The target is a bacterial toxin of the type II toxin-antitoxin RelE/ParE family, with this sequence: MYQVNFTSNAESDLSRLDPPVAQQVLRKLKWLAENIDAIKPEPLTGQWQGVFKLRVGDYRVLYTYDRTQNKIVVHFVRHRREVYKSK

The starting binder was this nanobody, numbered sequentially along its chain: EVQLVESGGRLVRTGGSLRLSCAASGDIFNIIALGWFRQAPGKEREVVAEILNIEGRTWHADFVKGRFTISRDNAKNTVYLQMNSLKPEDTAVYYCAAFDFSDDDDEYNHWGQGTQVTVSS

Co-folded model of the target and the binder:
Amino acid sequence: MYQVNFTSNAESDLSRLDPPVAQQVLRKLKWLAENIDAIKPEPLTGQWQGVFKLRVGDYRVLYTYDRTQNKIVVHFVRHRREVYKSK
Amino acid sequence: EVQLVESGGRLVRTGGSLRLSCAASGDIFNIIALGWFRQAPGKEREVVAEILNIEGRTWHADFVKGRFTISRDNAKNTVYLQMNSLKPEDTAVYYCAAFDFSDDDDEYNHWGQGTQVTVSS
């Protein structure tokens, strides 16, 4: 089972969430820590190998992980932004 | 609103150096990555370099490797592109861009107005 660490930015992000949302995020992160070796993590696009996103409702969690240390590092927890263009 | 303002583009001779700046302001809290793109007349816009807003991770396109370096000053919310050993083929409008999360967002969704770089023979 992986340990979940939070950067200062991620801790600040969590503190700004409504408590029910923060609990939802923490529950999903616990699930991730228990299952990350059994799933295919969703990468952040493009050139960013080793950087992943986790979807929690309207929120996205940006994380990295280290299989050798069994650590997940959460960097950001941010609300998704709608694109207001025609597409 | 995110606002990106490029500066520093000018005419330089082949072999010269130039540093571009991109100042980010406004609602920048959700920005995940910034990058430099360029577009020469009659060509498609292409990515030059990117910097991820974690651990300072960077990426550079092969055609600029060893010549261009992206960097960031977090205190100033400013991203730089150091351009060395410039070639006429580097002549283009250079754009600063940024992206944040969305449901389908593997695309940059904030763009500056661009700064012209011209490299003479």

All structures and outcomes here were computed rather than measured, so take every effect on binding as a prediction.

The first candidate carried F101D, in the binder's CDR3. The phenylalanine had rested against target K53, R60, L62, R78 and R80, with its backbone hydrogen-bonded to that of R81. The substitution was predicted to destabilize the complex, and no reliable binding pose emerged. An acid might seem a natural partner for so many basic residues, but lysine and arginine also have long nonpolar stems, and with L62 these probably suited a ring better.

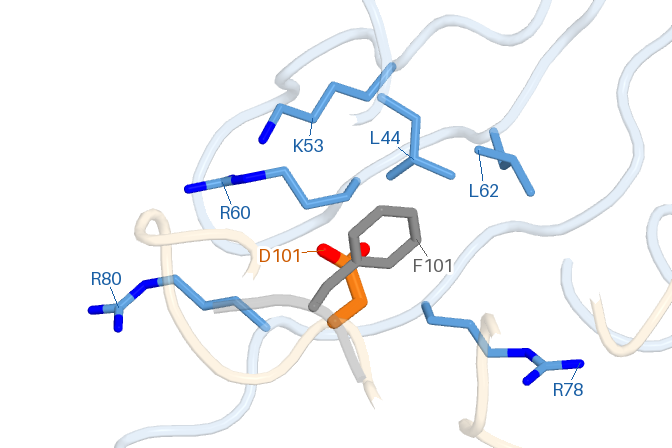
F101D overlaid on the earlier pose near target K53, R60, L62 and R78, with the old side chain gray, the new one orange and target residues blue. These views use one predicted model apiece and draw its polar contacts as dashes; some don't hold up in repeat predictions, and the text doesn't count them.

The next candidate combined F101W, S102D and D103S. Beside the ring we just met, binder S102 had only grazed the target, while D103 formed salt bridges with target R60 and R80. The prediction was a less stable complex. The binder could not be placed with confidence, so a bulkier ring and a relocated charge both remained possible causes.

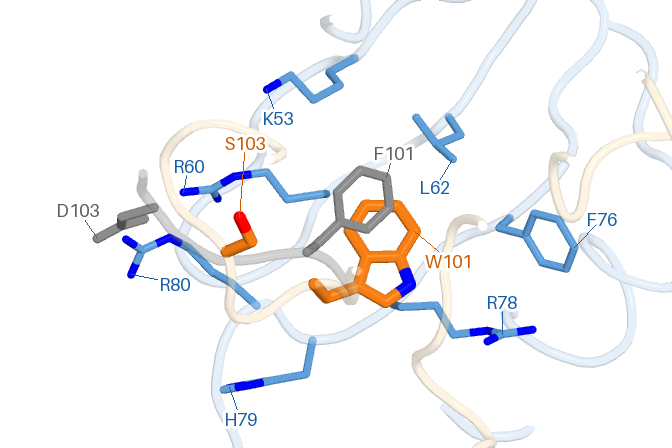
F101W and D103S among target K53, R60, L62, R78 and R80.

In CDR1, F29Q replaced a ring that lay against target R16 and R78, at a position whose backbone hydrogen-bonded to R78. Predicted stability stayed about the same, and the starting design remained the baseline. Glutamine gave up the packing but kept the backbone bond, suggesting that this ring contributed little.

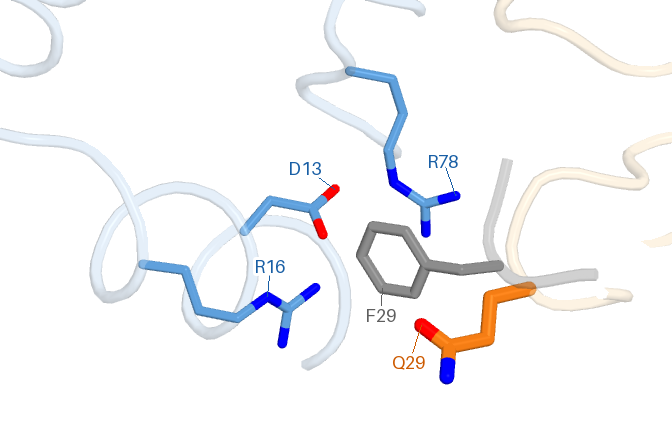
F29Q beside target D13, R16 and R78.

Over in CDR2, E50L changed a glutamate that hydrogen-bonded to target Q47 and leaned on W48. This was predicted to destabilize the complex. There was no dependable pose to inspect, but a leucine side chain cannot hydrogen-bond, and the missing polar contact may have mattered.

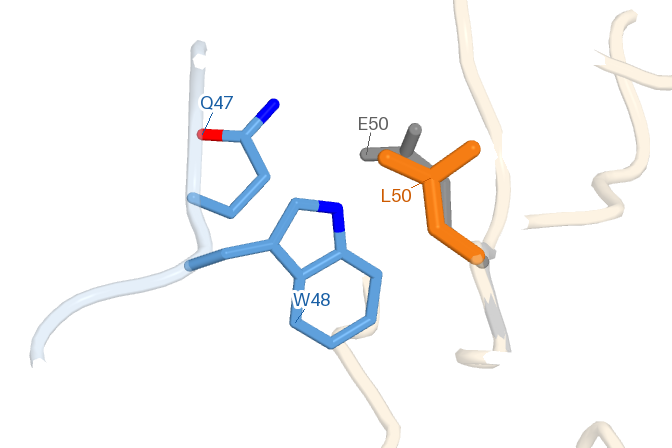
E50L overlaid on the earlier pose, with target Q47 and W48.

Binder N30, in CDR1, only brushed target R78 and R81, and N30E put a negative charge there. The modelled complex was about as stable as the baseline. Glutamate hardly engaged either arginine, and elsewhere binder E55 lost its contact with target H75. Having opposite charges nearby was evidently not enough to make a salt bridge.

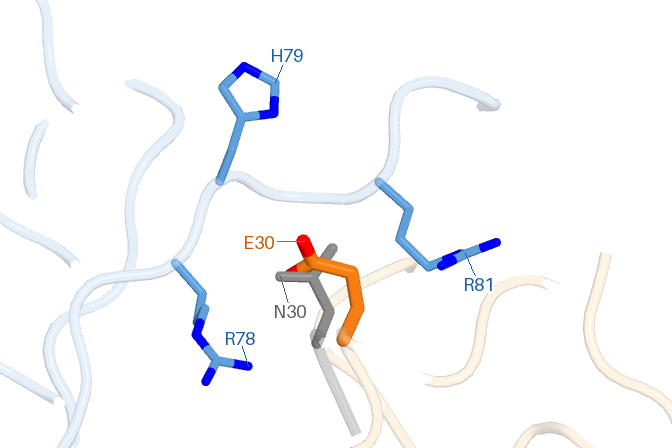
N30E near target R78, H79 and R81.

Then came F29D, L52A and D103S together. F29 had lain against target R16 and R78, L52 against W48 and V51, and D103 had paired with R60 and R80. The combination was predicted to destabilize the complex and gave no trustworthy pose. Shrinking a hydrophobic contact and removing salt bridges were both plausible costs, but they could not be separated.

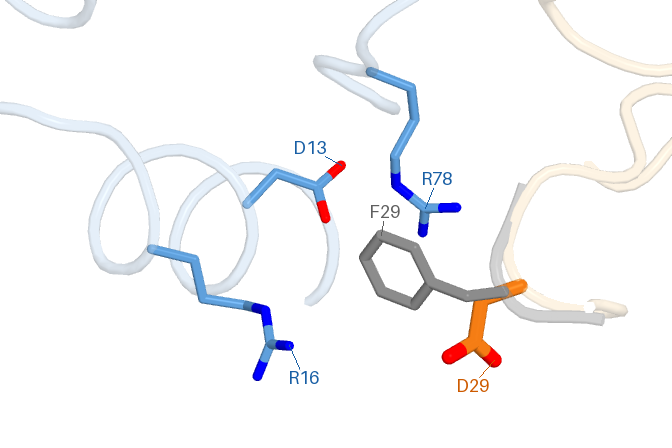
F29D with target D13, R16 and R78.

N30Y returned to the asparagine at the fringe of target R78 and R81, this time with an aromatic side chain. It made no appreciable difference to predicted stability. Tyrosine settled against R81, and binder W59 gained contact with target W48, so added contacts alone did not guarantee a gain. The baseline was still the starting sequence.

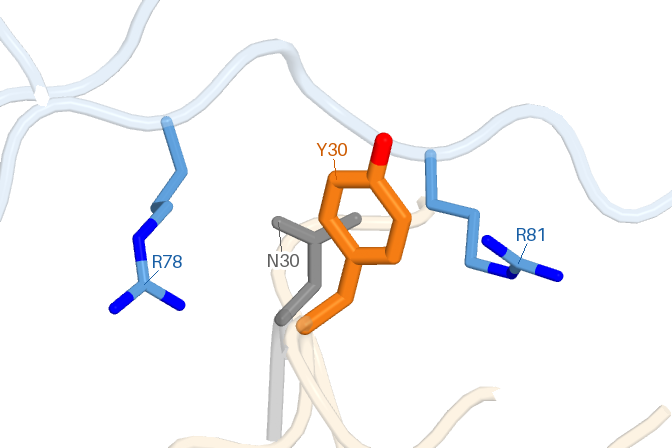
N30Y next to target R78 and R81.

Another candidate brought together F29S, G56D and D106N. F29 had its contacts with target R16 and R78, G56 in CDR2 had no steady partner, and D106 in CDR3 touched target T45 and formed a salt bridge with K53. This set was predicted to stabilize the complex, and all three substitutions entered the baseline.

S29 kept the backbone bond to target R78, and D56 still had no steady partner. N106 hydrogen-bonded to target K53 and, through its own backbone, to T45. Around them, binder N30 gained a hydrogen bond to target R78, I32 reached F76, and W59 reached W48. In exchange, binder N53 left target F76, F101 lost its backbone bond to R81, and D103 lost its salt bridge to R80. The gain may have come from this broad resettling, and no single substitution could claim it.

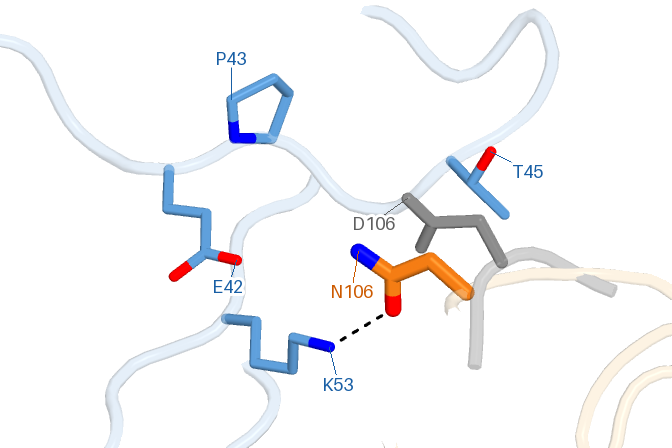
D106N among target E42, P43, T45 and K53.

On that baseline, F99I replaced a CDR3 ring resting on target L44 and T45. The computed effect was essentially neutral, so the substitution was set aside. Isoleucine touched only T45. Binder N106 picked up target L44, while F101 lost it and W59 lost W48, and these shifts may have cancelled out.

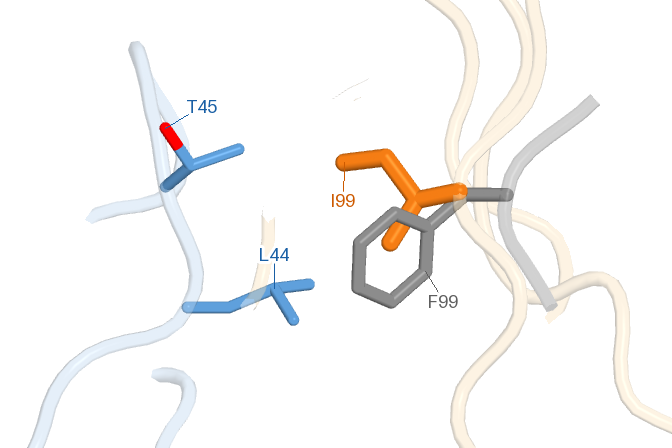
F99I beside target L44 and T45.

E50R, F99L and F101M were tested as a group. In the baseline, E50 lay against target W48, F99 against L44 and T45, and F101 against L44, K53, R60, V61, L62 and R78. Modelling indicated a destabilized complex, with no well-defined pose. Losing both rings could have loosened the packing, and an added arginine may have been unwelcome on this basic surface, though neither idea was tested alone.

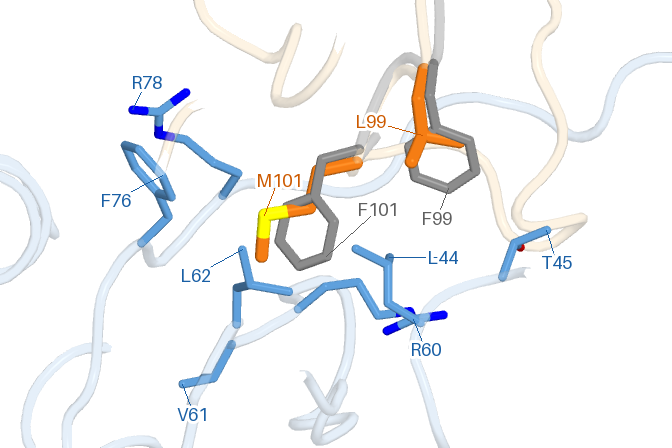
F101M and F99L with target L44, T45, R60, L62, F76 and R78.

N106Q added a single methylene to the asparagine that hydrogen-bonded to target T45 and K53. It was predicted to destabilize the complex. Glutamine still touched T45 but made neither bond, and binder F101 drew away from target K53 and V61. Since the amide group was the same, the likely problem was its longer reach.

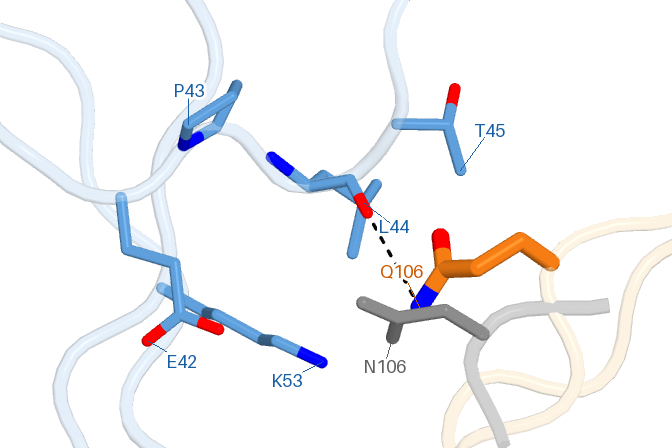
N106Q among target E42, P43, L44, T45 and K53.

S102T added a methyl group to a CDR3 serine that now sat against target R80 and R81, sharing a backbone-to-backbone hydrogen bond with R81. The predicted stabilization was large, and T102 joined the baseline. Threonine kept that bond and lay along target R78, H79 and R80. The backbones of binder F101 and D103 gained hydrogen bonds to target K53, although F101 gave up some packing. A beta-branched residue restricts the backbone, so threonine may have both filled space and steadied the loop in a useful shape.

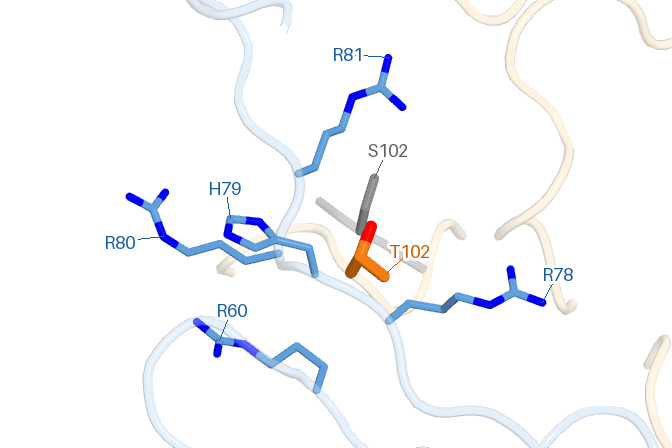
S102T with target R60, R78, H79, R80 and R81.

Back in CDR1, I32V trimmed a side chain that touched target L62 and F76. The complex was predicted to be neither more nor less stable, and isoleucine stayed. Valine held both contacts and also met target L44, so this hydrophobic patch seemed to accept either size.

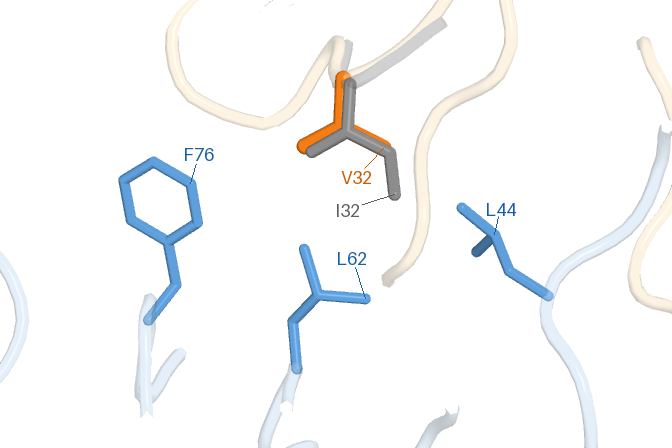
I32V near target L44, L62 and F76.

The next candidate changed every CDR, with A33W, R57H and F99Y. A33 and R57 both touched target W48, R57 also hydrogen-bonded to the backbone of Q49, and F99 rested on L44 and T45. Predicted stability was roughly unchanged, and the baseline stood. W33 spread over target T45, G46 and W48 and bonded to the T45 backbone, while Y99 added a hydrogen bond to K53. H57, however, lost the bond to Q49, and binder T102 lost contact with target H79. Gains and losses may have balanced.

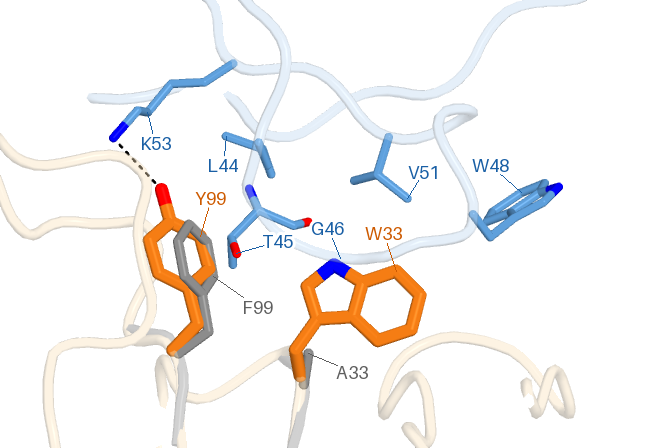
F99Y and A33W with target L44, T45, G46, W48 and K53.

S29F, D103S and N106D restored two starting residues and removed a CDR3 acid. S29 had a backbone bond to target R78, D103 had a backbone bond to K53 and a salt bridge with R81, and N106 hydrogen-bonded to K53. This candidate was predicted to destabilize the complex severely.

F29 regained its packing on target R16 and R78, and D106 its salt bridge with K53. But S103 scarcely reached the target, and the backbone bonds from binder positions 101 and 103 to K53 were gone. Perhaps the acid at 106 drew that lysine away from the loop backbone, or perhaps D103 had been holding the loop in place. The combined change could not distinguish these explanations.

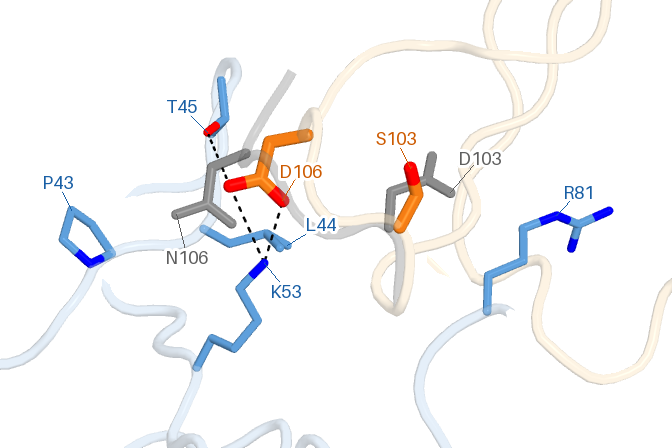
N106D and D103S with target P43, L44, T45, K53 and R81.

R57T shortened the CDR2 arginine that lay on target W48 and hydrogen-bonded to the Q49 backbone. A loss of stability was predicted. Threonine kept the W48 contact but not the bond, probably because it was too short. Histidine had lost the same bond without a net penalty, but it had come with other substitutions that may have compensated.

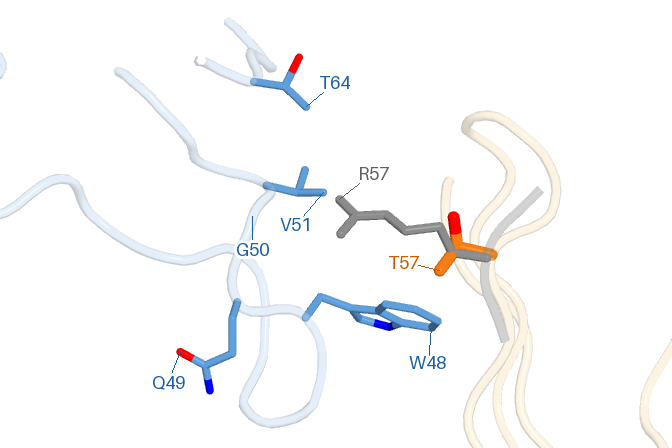
R57T near target W48, Q49 and V51.

F99I was then tried on the baseline containing T102, where the phenylalanine still rested on target L44 and T45. This time it was predicted to stabilize the complex, and it was kept. Isoleucine again touched only T45, but now the backbone of binder D105 bonded to target K53, and N106 bonded to the backbones of P43 and T45. Binder I32 lost target F76, and D104 lost a salt bridge with R60. The smaller side chain may have let CDR3 settle more closely. Only S102T distinguished this candidate from the earlier F99I, so the benefit appeared to depend on that threonine.

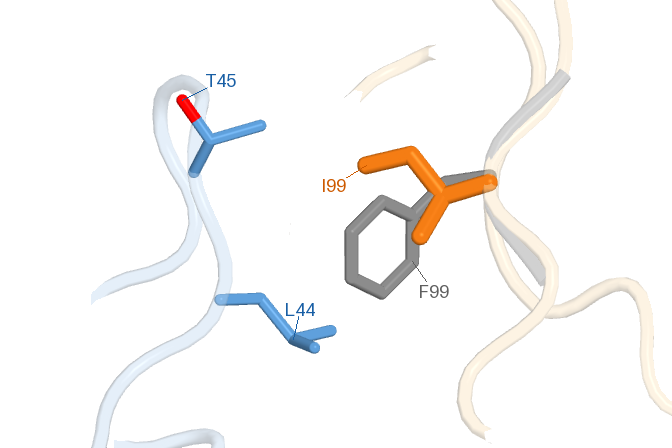
F99I with target L44 and T45.

That candidate was the best overall. It carried F29S, G56D, F99I, S102T and D106N, and was predicted to form a far more stable complex than the starting nanobody, with a confidently modelled interface. Its sequence was: EVQLVESGGRLVRTGGSLRLSCAASGDISNIIALGWFRQAPGKEREVVAEILNIEDRTWHADFVKGRFTISRDNAKNTVYLQMNSLKPEDTAVYYCAAIDFTDDDNEYNHWGQGTQVTVSS

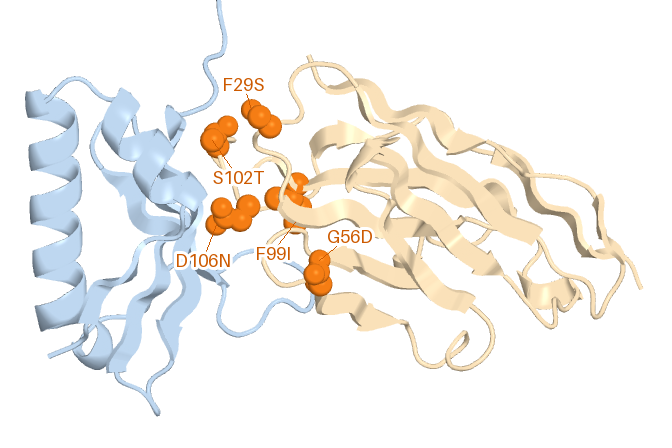
The whole final complex, with the target pale blue, the binder pale orange and the side chains that differ from the start as orange spheres.

So what did this target want from a binder? The predictions favored a CDR3 fitted closely between the target's E42 to T45 loop and its basic residues, with backbone hydrogen bonds converging on target K53. On the binder, that meant phenylalanine at 101 against target R60, L62, F76 and R78, and threonine at 102 along H79 to R81. It also meant asparagine at 106 for short-range hydrogen bonds and, once T102 was present, isoleucine at 99. Aspartate at 103, paired with target R81, looked worth keeping, although it was never changed alone.

Outside CDR3, the predictions favored keeping binder E50 beside target W48 and the long R57 reaching the Q49 backbone. Hydrophobic residues at binder positions 32, 52 and 54 covered target L44, W48, L62 and F76, while positions 29 and 30 tolerated different side chains.

The changes to avoid were an acid in place of the ring at 101, leucine at 50, a longer amide at 106 and a short threonine at 57. Basic as this surface was, added negative charge was no shortcut, and the clearest predicted gains came from small changes in side-chain shape within CDR3.